A cysteine, the only one in the chain, lay among hydrophobic residues on a stretch of β-strands in the chemotaxis protein CheW from Granulicella aggregans. This surface, bordered by acidic and basic side chains, was the site for a 75-residue minibinder. All structures and outcomes described here were computational predictions, and real binding could differ.

Target sequence: MPAEDPRAGKHLVFRLATEDFAIRVASVQEILGIMEITSVPQTVPSVKGVINLRGRVIPVIDLRLRLGFPAQAYSKQTCIVVIRTRFGDSDRFTGVIVDEVSEVVNIVAGDIQDTPDFGISTPSPYLLGMARTNDKVRILLDIEQVLRSHGPITGQP

Starting binder: DNGLKLLKKFEAKKGLFFFLFEDEKGREYTLVIYKKTGSYVIYYFDDNGDYVELPSTDKKAKAILKFVEENELLD

The two are predicted to dock like this:
């Protein structure tokens, strides 16, 4: 059954710096414009604080900083993508700040290549591969791994 | 109508819209739609937290798209 690729499916494409990234839409709970983030004491710089989304307190991280890109001021294009992940028997919601949401595309197995040996700035544990759609290359990101790699979002190991 | 309630409209980029709808049972649906082409996806998360994409033939999907059209939400 060679057509089965767990990386295939509908993806949200977003930009960080000069790079296009993609995550599965199945991980996307909601998309918001940038809004006021309530600062809380932090153990890592990428954790910006919390937002109140219709009564739910959601931690927010700067995905740019989490992946090692330089800091950048927010703009009108800046979005918070609310990611839904499984934690134990429950779901957790984390907002991630991205520079711009670009599109939603369907990625099929034939579009996907394994990560090349070229120097990709994002560390390889977070990459699922690369996809070419519409003559553009998208970095397939393991968003669940990204959110887990520095310990819990709360900053407590 | 099916008791649909528009919770949020967000234009993430010119011509690319994300809508959040709630039905009479409280289930929340996300519609992603391109104004220029009409291309779209509609999905929700079920009681287990699993992603469920609505086919174009689904009655709820048709109701959501009709709501968007009737209320001119892409203008």
């Amino acid at each position: 059954m060679p057509a089965e690729d767990p990386r295939a499916g509908k993806h949200l494409v977003f930009r960080l710096a000069t790079e296009d990234f993609a995550i599965r839409v199945a991980s996307v709970q909601e998309i918001l414009g940038i809004m006021e983030i309530t600062s809380v004491p932090q153990t890592v710089p990428s954790v910006k604080g919390v937002i109140n989304l219709r009564g739910r307190v959601i931690p927010v991280i700067d995905l740019r900083l989490r992946l090692g890109f330089p800091a950048q001021a927010y703009s009108k294009q800046t979005c918070i993508v609310v990611i839904r992940t499984r934690f134990g028997d429950s779901d957790r919601f984390t907002g991630v700040i991205v520079d711009e949401v670009s599109e939603v595309v369907n990625i099929v197995a034939g579009d996907i290549q394994d990560t090349p040996d070229f120097g990709i700035s994002t560390p390889s544990p977070y990459l699922l591969g690369m996809a070419r759609t519409n003559d553009k290359v998208r970095i397939l990101l393991d968003i669940e791994q990204v959110l887990r790699s520095h310990g819990p979002i709360t900053g407590q190991p | 109508d099916n008791g649909l309630k528009l919770l949020k409209k967000f234009e993430a980029k010119k011509g690319l819209f994300f809508f959040l709808f709630e039905d009479e049972k409280g289930r929340e649906y996300t519609l992603v739609i391109y104004k220029k082409t009409g291309s779209y996806v509609i999905y929700y998360f079920d009681d287990n937290g699993d992603y469920v994409e609505l086919p174009s033939t689904d009655k709820k999907a048709k109701a959501i798209l009709k709501f968007v059209e009737e209320n001119e939400l892409l203008d």

The binder met the target with five strands. Each variant was made from the incumbent, the best design up to that point, and compared with it. Replacements were always in the binder, and CheW residues are marked as the target's.

The first variant, F45I, scored far below the starting design. F45, on the fourth strand, had rested against target A26, Q29 and R84, but with isoleucine there the complex could not be placed reliably. A shorter, branched side chain probably could not cover the surface spanned by the flat ring.

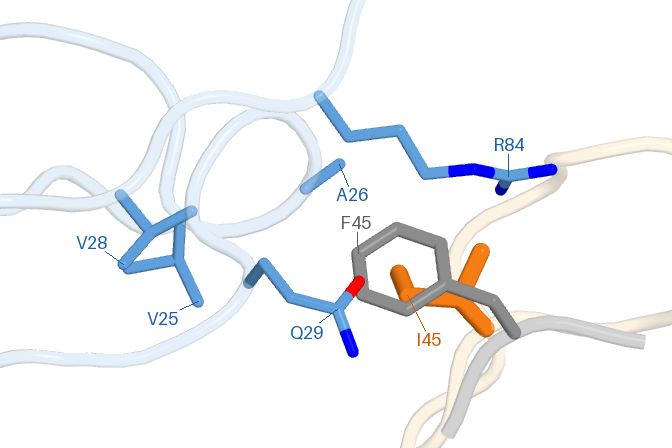
F45I near target A26, Q29 and R84, with the old side chain gray, the new one orange and target residues blue. In every panel, a dashed line is a polar contact in that particular model; a bond that most other predictions lack is treated as absent in the text.

K8P+Y43H also fell far below the incumbent. K8, on the first strand, had formed a salt bridge with target E30, hydrogen-bonded to the backbone of target I31 and touched target L32. Y43, on the fourth, had lain against target V25 and bonded to the backbone of target V28. Proline disrupts strands and histidine is shorter than tyrosine, so either might explain why no dependable complex emerged.

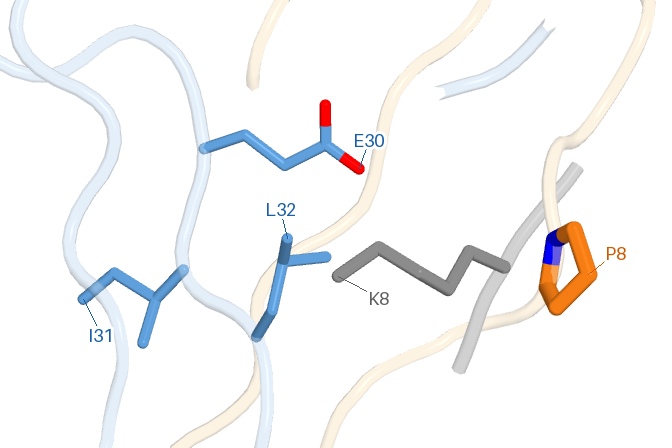
K8P beside target E30, I31 and L32.

Y43F+E53D scored far below as well. Phenylalanine lacked the hydroxyl available for bonding to target V28, while aspartate shortened the fifth-strand side chain that had formed a salt bridge with target K10. Both changes were chemically modest, yet together they left the binder's position uncertain.

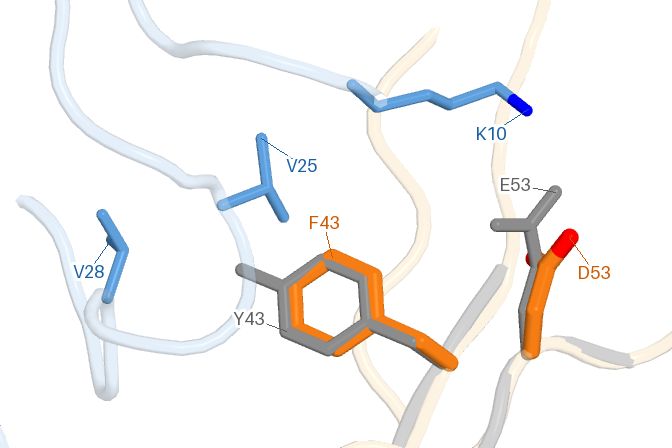
Y43F+E53D laid onto the earlier design's pose, with target K10, V25 and V28.

With V32I+E53S, the design again scored far below the incumbent. V32, on the third strand, had made a hydrophobic contact with target V104, which isoleucine could in principle preserve. Serine, however, could not supply the charge that paired with target K10. That loss was the likelier cause, though no reliable complex was available to confirm it.

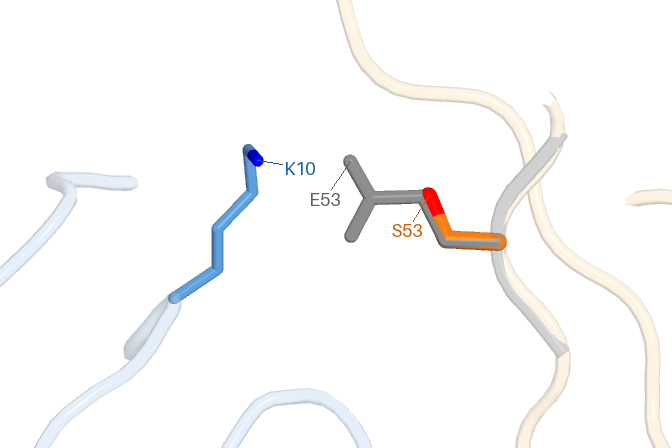
E53S laid onto the earlier design's pose, beside target K10.

K8P+L16K came out far below the incumbent, with no settled placement. Proline again removed the lysine's interactions and a backbone NH, while the second replacement put a charge on the second strand, where L16 had only grazed target V101, S102 and E103. Their effects could not be separated.

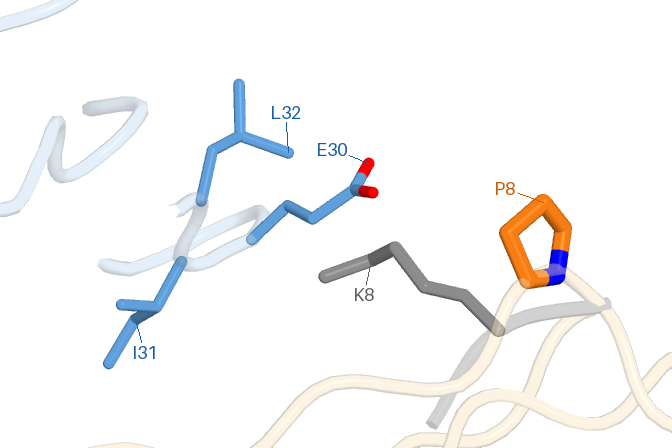
K8P laid onto the earlier design's pose, with target E30, I31 and L32.

F10H, on its own, scored far below the incumbent. The first-strand phenylalanine had covered target I31, L32, G33 and the cysteine, C79, and histidine yielded no trustworthy complex. This largely nonpolar patch apparently suited a hydrophobic ring better than a smaller, polar one.

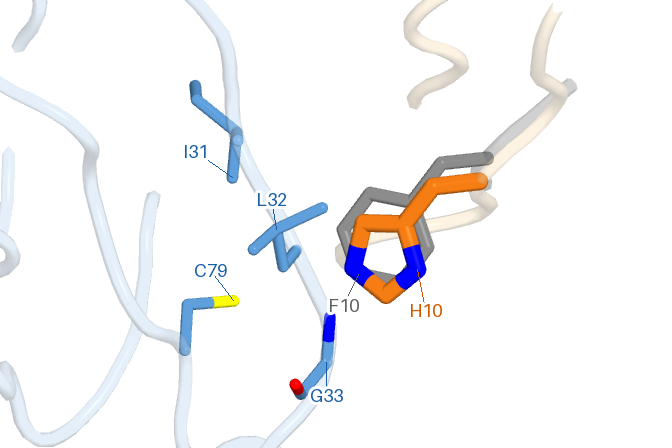
F10H at target I31, L32, G33 and C79.

The variant K13A+Y43F landed far below the incumbent too. K13, on the first strand, had paired with target E100 and leaned on target S102. Alanine removed that charge and reach just as phenylalanine removed the hydroxyl at position 43. Either loss could have accounted for the poorly defined complex.

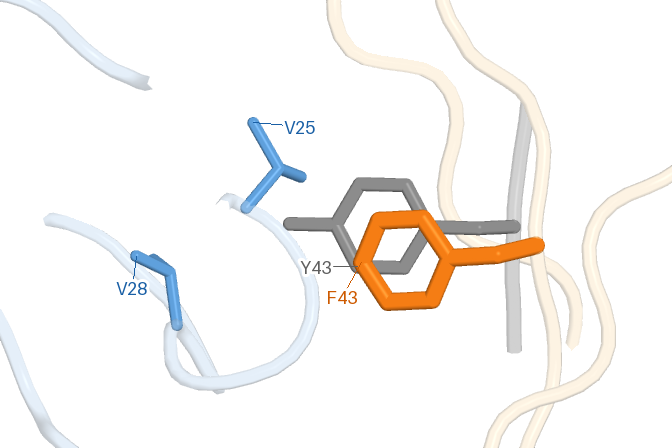
Y43F near target V25 and V28.

K8R+F10E scored far below the incumbent and could not be positioned with confidence. Arginine retained a positive charge for target E30, but glutamate brought a carboxylate to the patch around target I31 and C79. Given the result with histidine alone, position 10 was the stronger suspect.

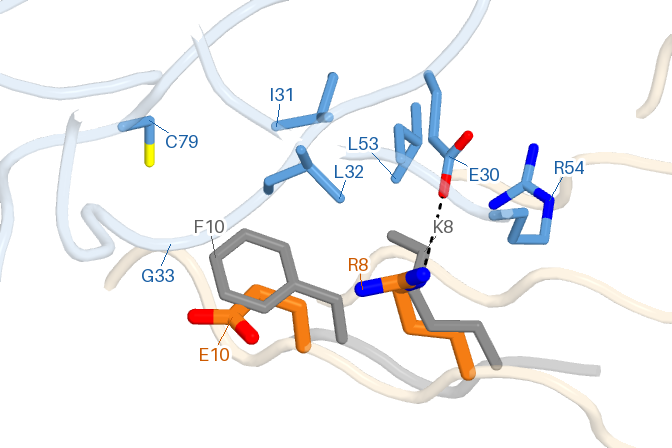
K8R+F10E with target E30, I31, L32, G33, R54 and C79.

K8E+D50E scored far above the starting design and became the incumbent. Reversing the charge at position 8 exchanged the salt bridge with target E30 for one with target R54, although E8 remained close to the like-charged E30. Position 50, on the fifth strand, had no steady contact before or after. Elsewhere, binder E28 and T30 gained hydrogen bonds to target Q29, while a few packing contacts lapsed. The new salt bridge and the bonds to Q29 plausibly helped, but neither replacement was tested alone.

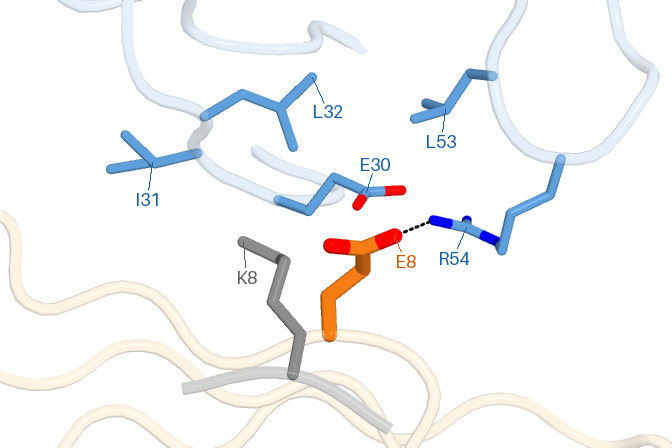
K8E among target E30, I31, L32 and R54.

F10Q+E28L fell far below this new incumbent. Glutamine still touched target I31 and L32 and bonded to the backbone of target G33, but it lost target C79. On the third strand, leucine gave up the hydrogen bond from E28 to target Q29 and scarcely reached that residue. A new polar bond at position 10 seemed a poor exchange for the ring, although the second replacement may have contributed.

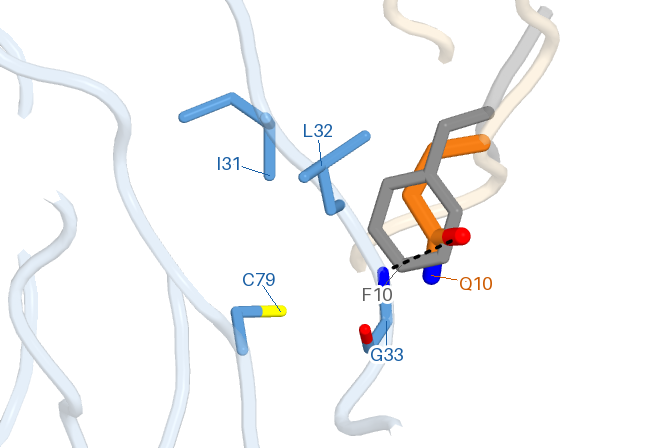
F10Q against target I31, L32, G33 and C79.

E28F+Y51A scored about level with the incumbent, which was retained. Phenylalanine also forfeited the bond to target Q29, and alanine, on the fifth strand, kept the contact that Y51 had made with target A26. Binder L7, L16 and F18 picked up packing that may have compensated. Neither original side chain appeared indispensable, which pointed to F10Q as the main liability in the preceding variant.

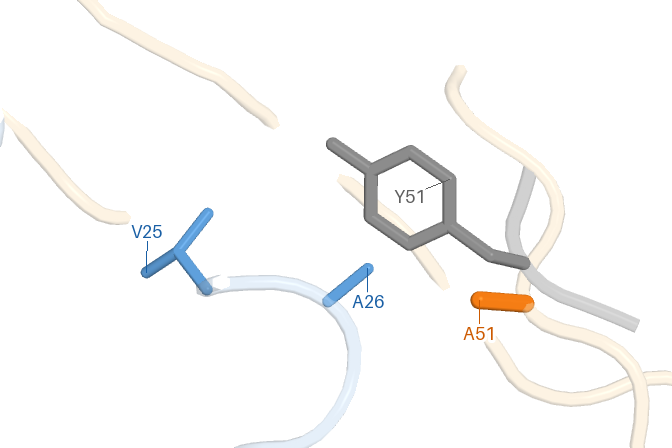
Y51A near target V25 and A26.

F10H+Y43F scored far below the incumbent, giving no credible arrangement of the two chains. It altered both the ring over target C79 and the tyrosine that now bonded to the backbones of target V25 and V28. Because F10H alone had been so costly in the starting design, the variant revealed little about the hydroxyl.

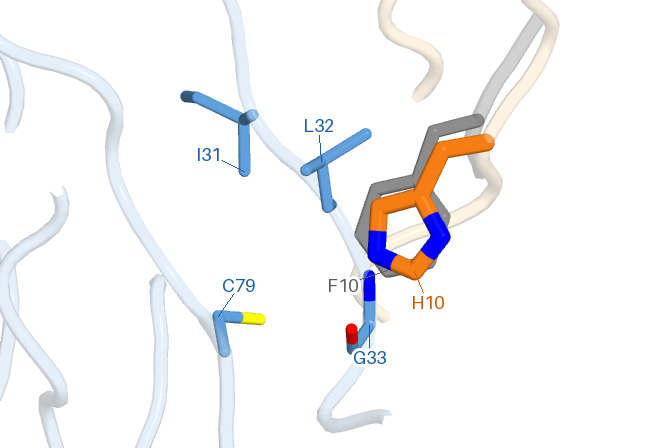
F10H with target I31, L32, G33 and C79.

The single replacement L16E scored below the incumbent. Leucine had packed against target E103, whereas glutamate contacted target V104 instead. Binder K13 gained a backbone bond to target V101, but Y34 lost its bond to the backbone of target V104, and E53 its salt bridge with target K10. An acid so near target E103 may have been repelled, unsettling the surrounding contacts.

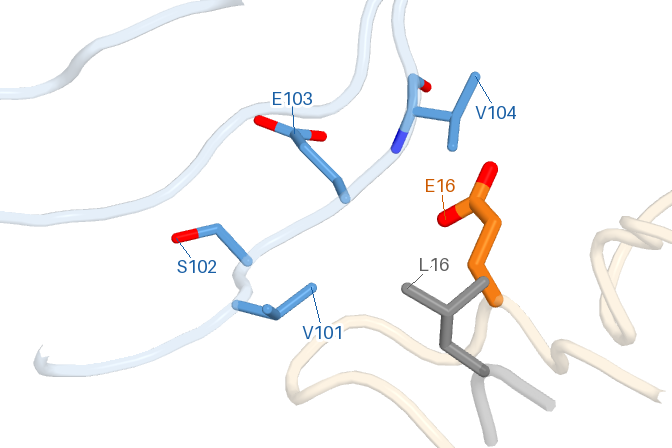
L16E along target V101, S102, E103 and V104.

Y43R likewise came in below the incumbent. Arginine kept a hydrogen bond to the backbone of target V28 and added one to that of target Q29, but lost both the bond and the packing at target V25. The bonds from binder E28, T30 and Y34 also disappeared. The position seemed to favor a ring against the valine as well as a hydrogen-bond donor.

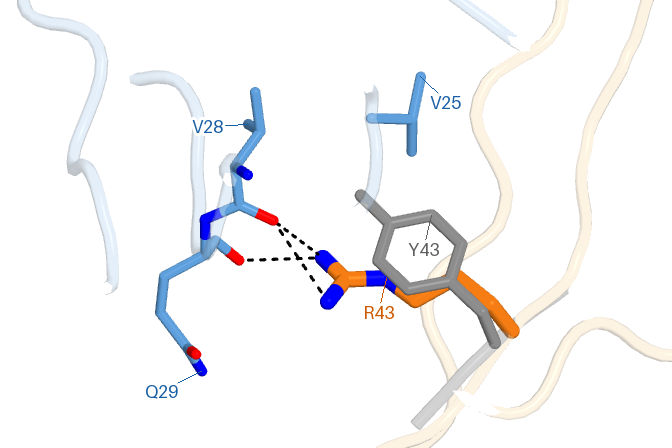
Y43R near target V25, V28 and Q29.

L20K+V32I scored above the incumbent and replaced it. L20, on the second strand, had only brushed target Q29, E30 and R54; lysine bonded to the backbone of Q29 and lay against E30, a suitable neighbor for a positive charge. I32 maintained the contact with target V104. Binder F18 and F45 regained packing, while E28 lost its hydrogen bond. The contacts suggested lysine as the larger contributor, without isolating it. They also showed that I32 could be accommodated, strengthening the earlier case against E53S.

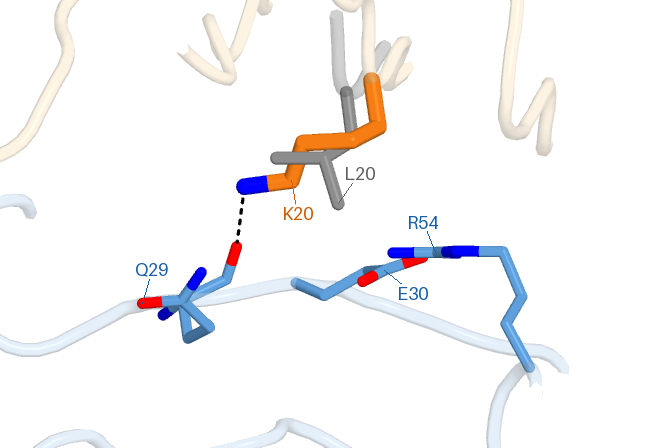
L20K beside target Q29, E30 and R54.

G49K scored above that incumbent and was carried forward. Glycine, on the fifth strand, had hardly reached target R84, R86 and D91, whereas lysine packed against D91. Binder L16 also gained contact with target V101 and S102, although some packing was lost elsewhere, including that of F18 on target L12. The long, basic side chain probably helped by extending the interface toward an acidic residue, even without a salt bridge.

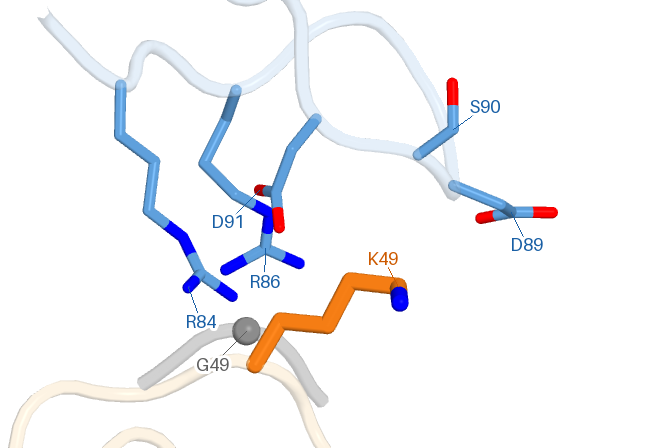
G49K among target R84, R86, D89, S90 and D91.

This last variant was the best overall. It combined K8E, L20K, V32I, G49K and D50E, scored far above the starting design and had a confidently predicted interface, in which E50 now formed a salt bridge with target R86.

Final binder: DNGLKLLEKFEAKKGLFFFKFEDEKGREYTLIIYKKTGSYVIYYFDDNKEYVELPSTDKKAKAILKFVEENELLD

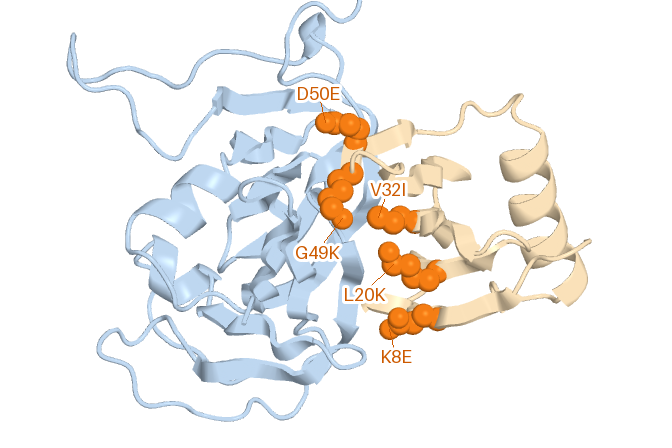
The final complex, with the target pale blue, the binder pale orange and side chains that differ from the start as orange spheres.

The predictions favored three aromatic anchors on the binder: phenylalanine at 10 over target I31, L32, G33 and C79; tyrosine at 43, packing on target V25 and bonding to the backbone of target V28; and phenylalanine at 45 against target R84. Hydrophobic side chains at 16, 18 and 32 covered the target strands around I31 and V101 to V104. Around these anchors, the preferred design matched long, charged side chains to the target: glutamates at 8, 50 and 53 for target R54, R86 and K10, and lysines at 13, 20 and 49 for target E100, the Q29 backbone and D91. Of these charged choices, only K49 was tested alone. Positions 28 and 51 appeared more tolerant.

The predictions argued against polar residues at 10, isoleucine at 45, arginine at 43 and an acid at 16. On weaker evidence from paired replacements, they also discouraged proline at 8, removal of the hydroxyl at 43, and shortening or neutralizing the glutamate at 53.